# Minibinder design against ElaA

The target was the ElaA protein from Gammaproteobacteria.

Target sequence: MMTWQDLHHSELTVPQLYALLKLRSEVFVVEQQCVYQDVDGDDLVGENRHLLGWRDGELVAYARILKSEEEFAPVVIGRVIVSPPPAVRSSAIS

Starting binder sequence: NIYADELLKLFKKNGIDRVKLTKVGPSKKHVVIEEAEIYEKDIDKVIEVLKEFMEKAYEELKKQ

Here is the predicted structure of the unmutated complex.
Amino acid sequence: MMTWQDLHHSELTVPQLYALLKLRSEVFVVEQQCVYQDVDGDDLVGENRHLLGWRDGELVAYARILKSEEEFAPVVIGRVIVSPPPAVRSSAIS
Amino acid sequence: NIYADELLKLFKKNGIDRVKLTKVGPSKKHVVIEEAEIYEKDIDKVIEVLKEFMEKAYEELKKQ
């Protein structure tokens, strides 16, 4: 079961912001091998929110919620990621 | 992608039928939904459903 945080962008700590950006770049840039400006200027503005799902101190689930202040504008949910658990290696240290 | 279809079905089951998935990307080891547009009135319910979906997806990834 995950521990969830639904955070207005102004509530993010630096470690939380770093963790979500690290996960997003791993998936949307590195894994997808796509030339893509993942950090697009929308993370820390307006009424945008970040949904963080944690297991064992690791960020394993994420979504970004873009909310325009314009009346009747749609809400965009994007950057949705679910990670597999890391491989558990008995006493392995790299 | 089967995760996108499952998410849309879960939204429909919960009465959220005005969802547009605009992009779903490939992933070798993650579940990815790139964008969805929703009505503001539905945001709280969408987040609740999305959490349920993501917990289920995590359990499925554990089996791989």
């Amino acid at each position: 079961m995950m521990t969830w945080q639904d955070l207005h962008h102004s509530e993010l700590t630096v470690p939380q912001l770093y963790a979500l950006l690290k996960l997003r770049s791993e998936v949307f840039v590195v894994e997808q091998q796509c030339v893509y400006q993942d950090v697009d200027g929308d993370d820390l503005v307006g009424e945008n929110r970040h949904l963080l799902g944690w297991r064992d101190g690791e960020l394993v689930a994420y979504a970004r919620i873009l909310k325009s202040e314009e009346e009747f504008a749609p809400v965009v949910i994007g950057r949705v990621i679910v990670s597999p658990p890391p491989a558990v290696r008995s006493s392995a240290i790299s | 992608n089967i995760y996108a279809d499952e998410l849309l079905k879960l939204f429909k089951k919960n009465g959220i039928d005005r969802v547009k998935l605009t992009k779903v990307g490939p992933s070798k080891k993650h579940v990815v939904i790139e964008e969805a547009e929703i009505y503001e009135k539905d945001i709280d319910k969408v987040i609740e459903v999305l959490k349920e979906f993501m917990e289920k997806a995590y359990e499925e990834l554990k089996k791989q």

All structures and effects on binding were computed, not measured.

## Mutant 1

A36->Y + E40->Q left predicted affinity about level with the starting design, which remained the template. Binder strand position 36 kept its backbone hydrogen bond to target I77. Loop position 40 traded a salt bridge with target K67 for hydrogen bonds to the backbone of target E70, E71 and A73, perhaps an even exchange.

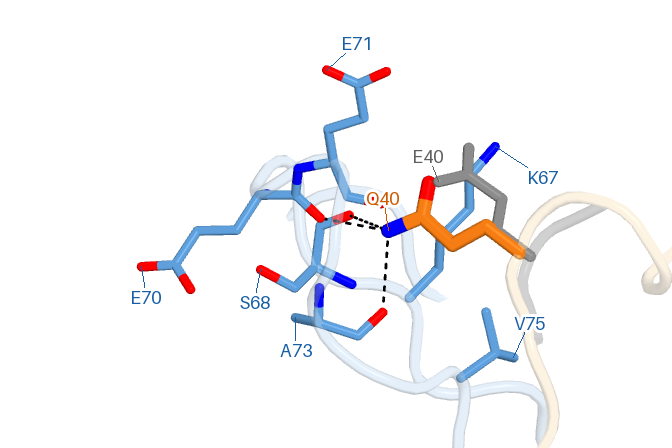
E40->Q near target K67, E70, E71 and A73, with the old side chain gray, the new one orange and target residues blue. Throughout, dashed lines are the polar contacts of just the one model drawn; the description keeps to bonds found in a majority of the models.

## Mutant 2

With E35->Y + I38->W + V46->F, the modelled interaction was essentially unchanged, and the template was kept. On the binder strand, position 35 moved from target V76 to I77, while position 38 left target V75 and I77 for F72, losing a backbone hydrogen bond. Helix position 46 still rested on target I77. The new aromatic contacts may have offset the lost pairing.

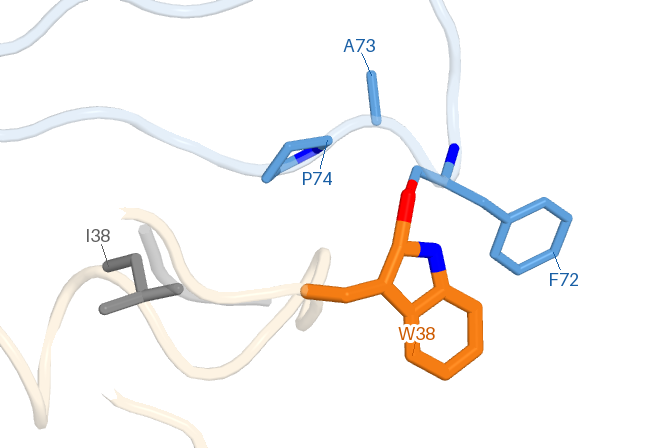
I38->W near target F72, A73 and P74, with the old binder laid onto the new pose.

## Mutant 3

K20->V + K51->E + M54->K underperformed in silico and was dropped. Binder M54 had lain against target W4, A61 and V82. Lysine lost the first two and brought its positive charge near target R55, probably a poor match for this hydrophobic patch. On the same helix, E51 kept target W4 but lost L51. Binder position 20 had no stable target contact either way.

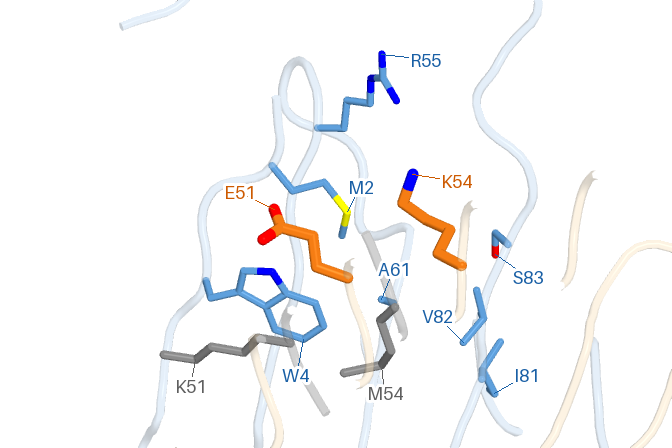
M54->K + K51->E with target M2, W4, R55, A61 and V82.

## Mutant 4

Predicted affinity rose with H30->Q + A57->S, and this mutant became the template. In the binder loop, Q30 kept the histidine's hydrogen bonds to target E31 and S83 and added one to Q32, although it packed less widely. On the helix, S57 only grazed target V82, where alanine had rested. A flexible amide may suit the polar site around position 30, but neither replacement was tested alone.

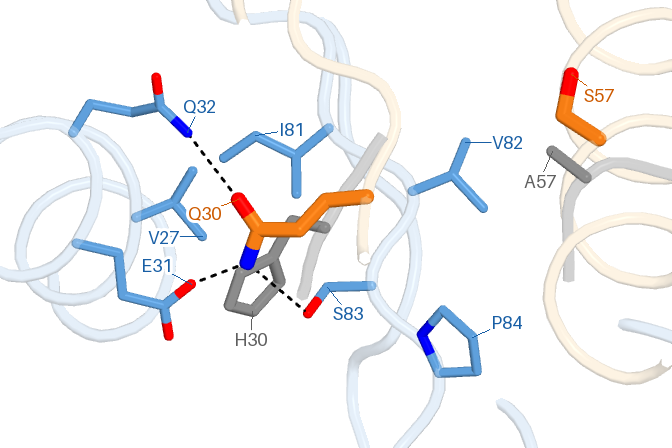
H30->Q + A57->S with target V27, E31, Q32, V82 and S83.

## Mutant 5

G25->A + I47->M weakened the modelled interaction and was not kept. Binder position 25 still only brushed target Q32. Helix residue M47 retained target L51 and I65 but lost D6, and nearby binder L50 came away from target L51 and I77. The longer, unbranched methionine may have disturbed how the helix sat on this hydrophobic surface.

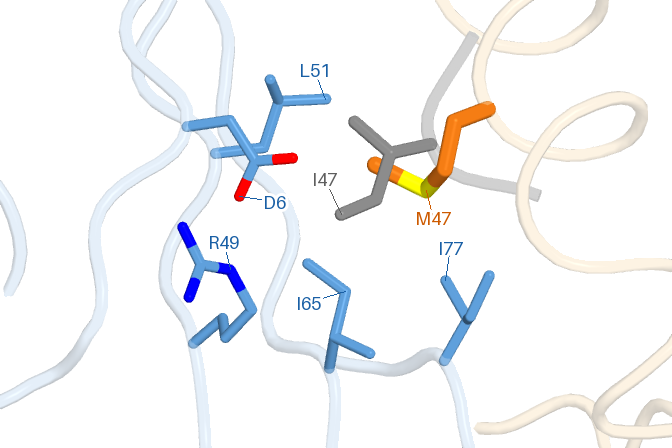
I47->M among target D6, L51, I65 and I77.

## Mutant 6

For D44->Y + M54->W, predicted affinity was far lower, so the template stood. Y44 removed a negative charge near target D6. W54 kept methionine's partners, target W4, L51 and V82, and also reached A61, Y62, A63 and V80. These apparent gains did not explain the result. Binder L50 and K51 both lost target L51, however, hinting that the bulky ring displaced neighboring packing.

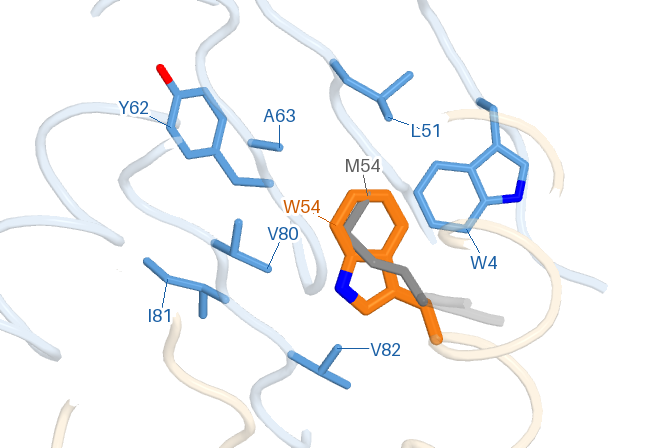
M54->W among target W4, L51, Y62, A63, V80 and V82.

## Mutant 7

I33->L + E55->K was computed to be unfavorable and was discarded. Binder I33 had formed backbone hydrogen bonds with target R79 and V80, whereas leucine only skimmed R79. On the helix, K55 gave up glutamate's hydrogen bond to target W4 and its contact with M2. Either loss could have mattered: beta-branched residues favor strands, and lysine cannot accept a hydrogen bond from tryptophan.

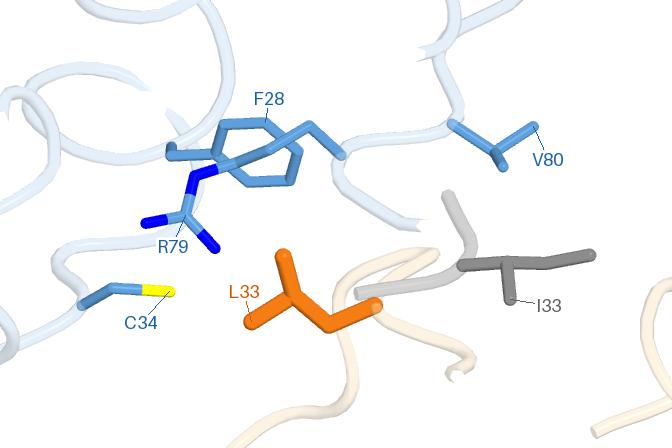
I33->L beside target F28, C34, R79 and V80.

## Mutant 8

Q30->V + Y58->D made little difference to predicted affinity, and the template was retained. Binder V30 still touched target V27 and S83, but without glutamine's hydrogen bonds. Helix residue D58 lost tyrosine's contacts with target V60, V82 and P84 and formed a salt bridge with R55. That charge pair may have compensated, or the lost contacts may have contributed little.

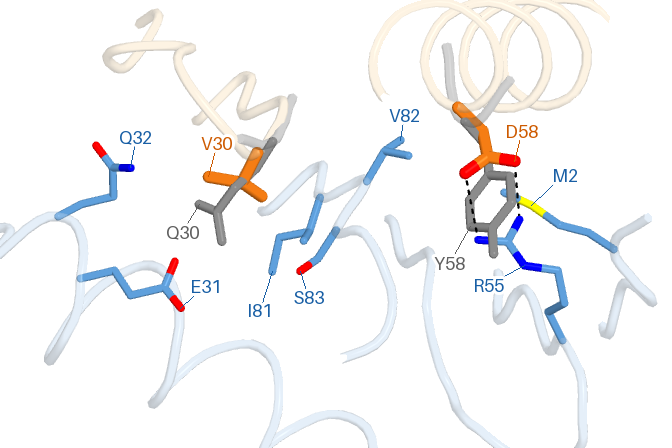
Q30->V + Y58->D with target M2, E31, Q32, R55 and S83.

## Mutant 9

Predicted affinity fell with E37->I + M54->L, which was set aside. Binder position 37 stayed against target P74. L54 kept target W4 and V82 but exchanged L51 for V80, and binder L50 also lost target L51. Since leucine is hydrophobic too, methionine's particular shape and flexibility may have mattered, although I37 could have shared the blame.

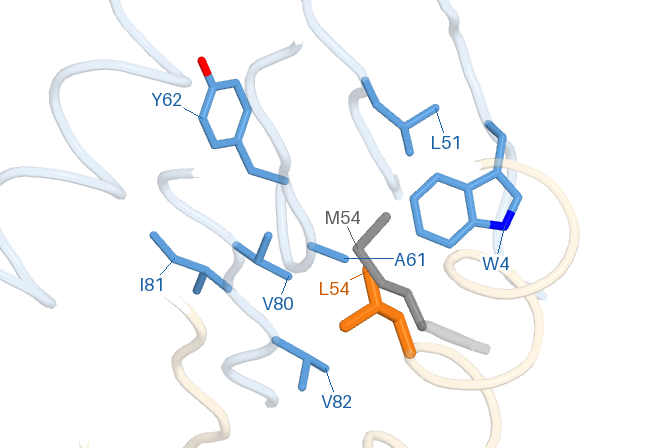
M54->L among target W4, L51, V80 and V82.

## Mutant 10

K23->V + I33->W + Y58->N made the modelled interaction much weaker and was rejected. Binder W33 remained paired with target V80 but lost the backbone bond to R79. N58 replaced much of tyrosine's packing with hydrogen bonds to target R55 and the S83 backbone, while binder position 23 stayed off the interface. Because losing Y58 had been tolerated in mutant 8, the strand replacement was a plausible cause, though asparagine also lacked aspartate's charge.

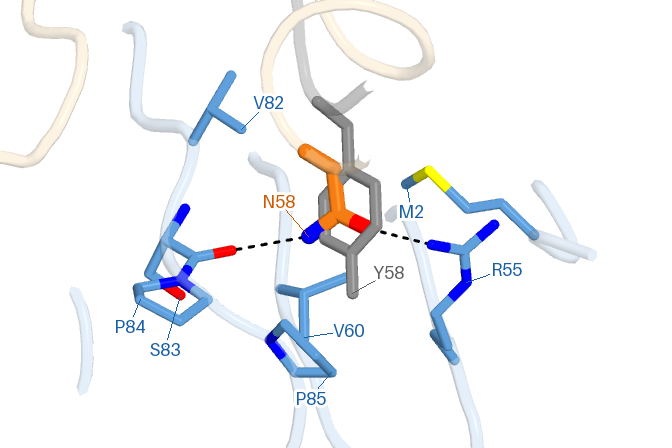
Y58->N with target M2, R55, V60, V82 and S83.

## Mutant 11

E34->Q + L61->T underperformed the template in silico and went no further. Binder E34 had lain against target F28 and Y36 and bonded to the R79 backbone, but glutamine made only marginal contacts. Near the helix end, T61 kept target P84 and swapped V82 for P85. Looser strand pairing and less hydrophobic cover for target V82 were both possible reasons.

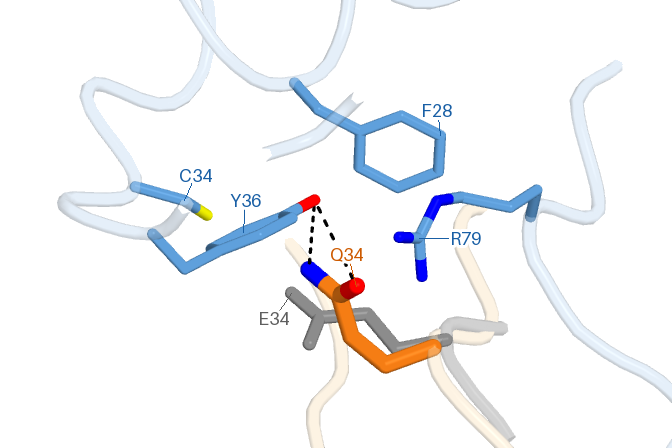
E34->Q near target F28, C34, Y36 and R79.

## Mutant 12

P26->G + D42->N was computed to be favorable and was carried forward as the template. Binder P26 had touched target Q32, whereas glycine had no lasting contact, and loop position 42 had none before or after. The contacts did not account for the gain. Extra backbone freedom or the removal of a negative charge might have helped indirectly.

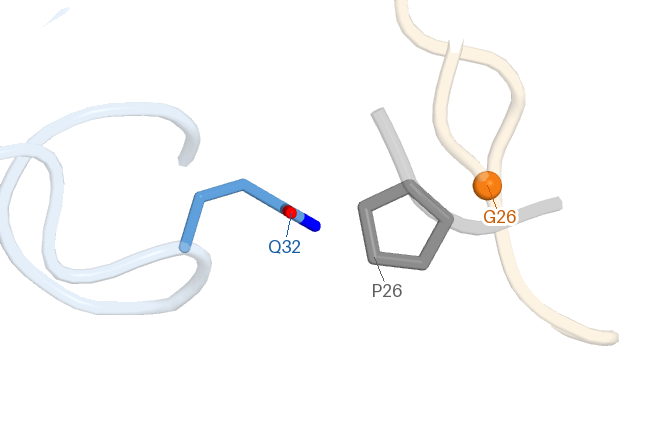
P26->G beside target Q32.

## Mutant 13

With E40->R + E55->D, predicted affinity was lower, and the template stayed. Binder position 40 hardly reached target V75 with either side chain. D55 preserved the hydrogen bond to target W4 but lost contact with M2. This suggested that glutamate's length was useful as well as its carboxylate, although a cost from R40 could not be excluded.

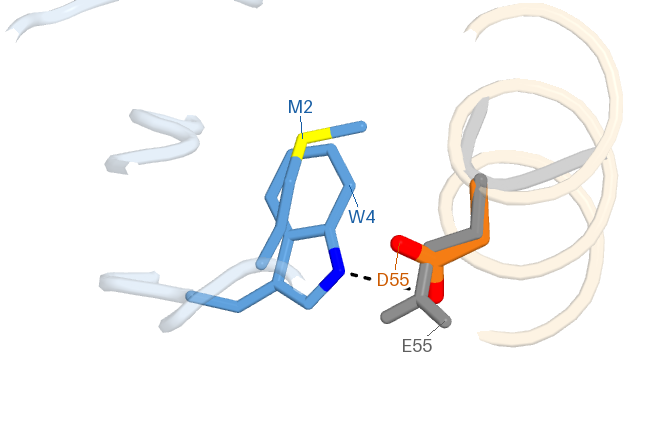
E55->D beside target M2 and W4.

## Mutant 14

L50->Y + K51->M performed on a par with the template in silico and was not adopted. Binder helix position 50 shifted from target L51 to I77 and V80, exchanging one hydrophobic surface for another. M51 lay against target W4 and L51 just as lysine had, suggesting that this position worked mainly through its long aliphatic chain.

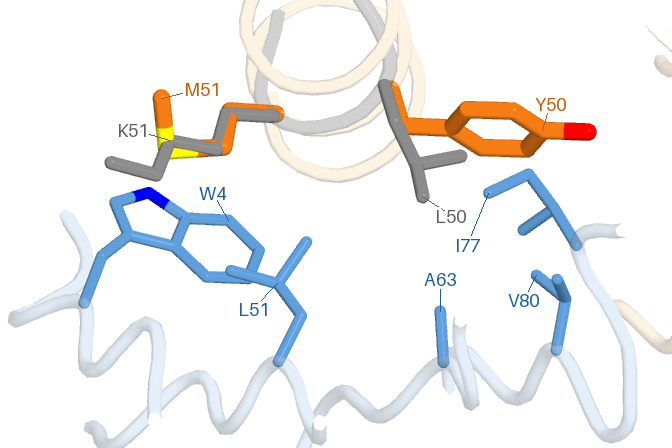
L50->Y + K51->M with target W4, L51, I77 and V80.

## Mutant 15

The modelled interaction got weaker with I38->W + I47->E, and both replacements were dropped. The binder shifted on the target, and its W38 lost the backbone bond to target V75. Binder E47 left target L51 and I65 and sat near the negatively charged D6. Since W38 had been tolerated in mutant 2, in a different background, repulsion and lost packing at position 47 seemed the likelier cause.

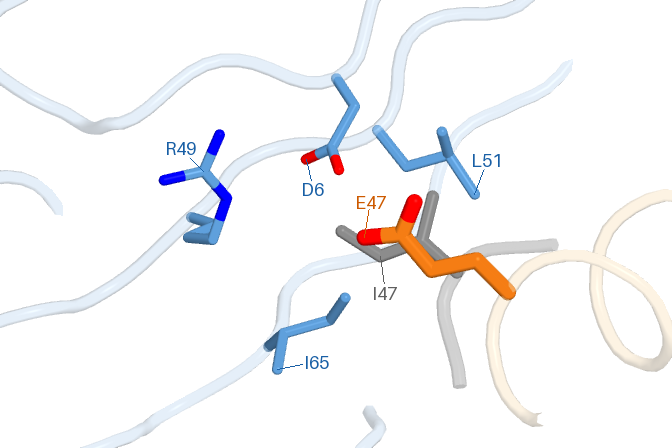
I47->E with target D6, R49, L51 and I65.

## Mutant 16

D17->K + G25->K + E35->G outperformed the template in silico and took its place. Binder K25 reached target Q32 with a hydrogen bond, where glycine had made no stable contact, and binder K29 gained a salt bridge to target E31. G35 gave up packing against target V76, and loop position 17 remained out of contact. The new polar bonds and a more positive binder may have helped, but the three effects were not separated.

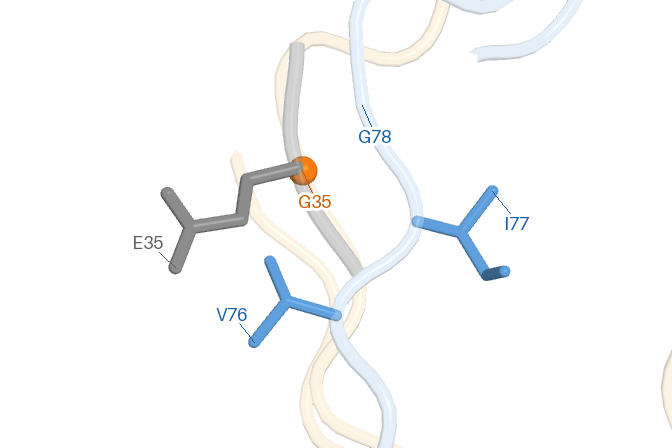
E35->G beside target V76, I77 and G78.

## Mutant 17

V31->I + E34->R + E55->L lowered predicted affinity and was not retained. On the binder strand, I31 kept the backbone bond to target V82, and R34 settled against target F28 and Y36, which glutamate only brushed in this template. L55 still touched target M2 but lost both packing and hydrogen bonding with W4. That loss was the most evident candidate for the decline.

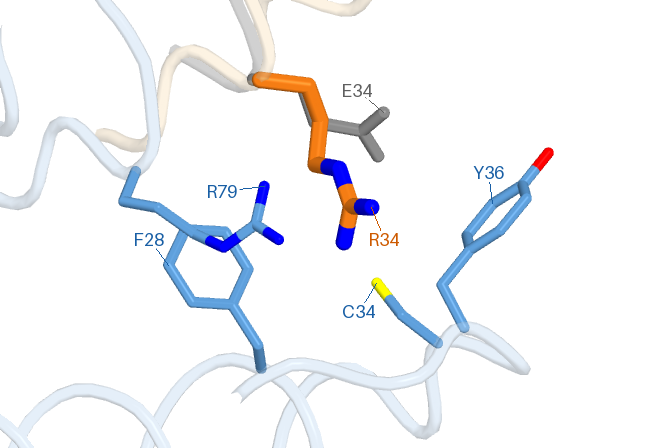
E34->R near target F28, C34, Y36 and R79.

## Mutant 18

Predicted affinity fell sharply with Y39->Q + E40->R, leaving the template unchanged. Binder Y39 had rested on target P74, a common pairing of an aromatic ring with proline, and glutamine lost that contact. R40 bonded to the backbone of target S68, E70, E71 and A73 but placed a positive charge near K67. Lost ring packing and repulsion may have outweighed the new bonds.

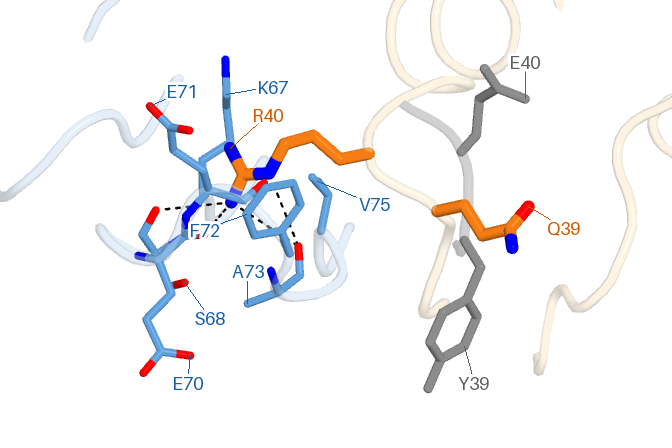
E40->R + Y39->Q with target K67, S68, E70, E71, A73 and V75.

## Final design

The best design was mutant 16, whose predicted affinity was far higher than the starting binder's and whose interface was modelled with confidence. It carried H30->Q + A57->S from mutant 4, P26->G + D42->N from mutant 12, and its own D17->K + G25->K + E35->G.

Final binder sequence: NIYADELLKLFKKNGIKRVKLTKVKGSKKQVVIEGAEIYEKNIDKVIEVLKEFMEKSYEELKKQ

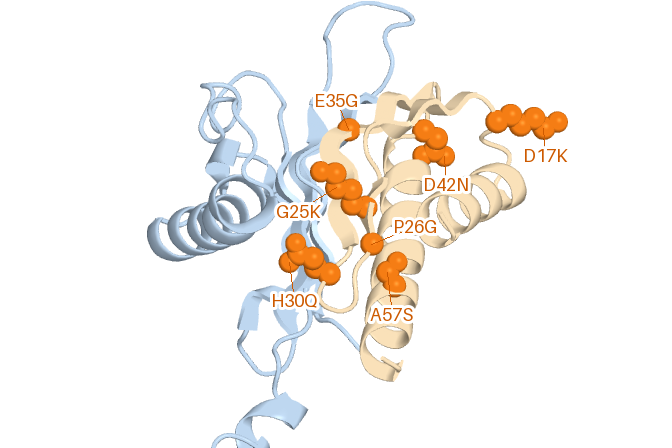
The whole final complex, with the target pale blue, the binder pale orange and side chains that differ from the start as orange spheres.

## What the predictions favored

The predictions favored a binder strand paired with the target's backbone and a helix covering the adjacent hydrophobic surface. Replacements were always made in groups, so preferences at single positions remained inferences.

On the strand, binder V31, I33, A36 and I38 bonded to target V82, V80, I77 and V75, respectively. Beta-branched isoleucine appeared preferable at position 33, as did an aromatic ring at 39 against target P74. Binder positions 35 and 36 were more permissive.

On the helix, the favored residues were isoleucine at 47 against target L51 and I65, flexible methionine at 54 against target W4, L51 and V82, and glutamate at 55, long enough to touch target M2 while bonding to W4. Binder positions 50 and 51 accepted other side chains capable of hydrophobic packing, and 58 accepted aspartate beside target R55. Near target E31 and Q32, the best design offered the hydrogen-bond donors K25, K29 and Q30, although valine was tolerated at 30.

The predictions argued against replacing binder I33, I47, M54 or E55, even conservatively. They also disfavored designs with great bulk at position 54, an acid at 47 near target D6, or a positive charge at 54 or 40 near target R55 or K67.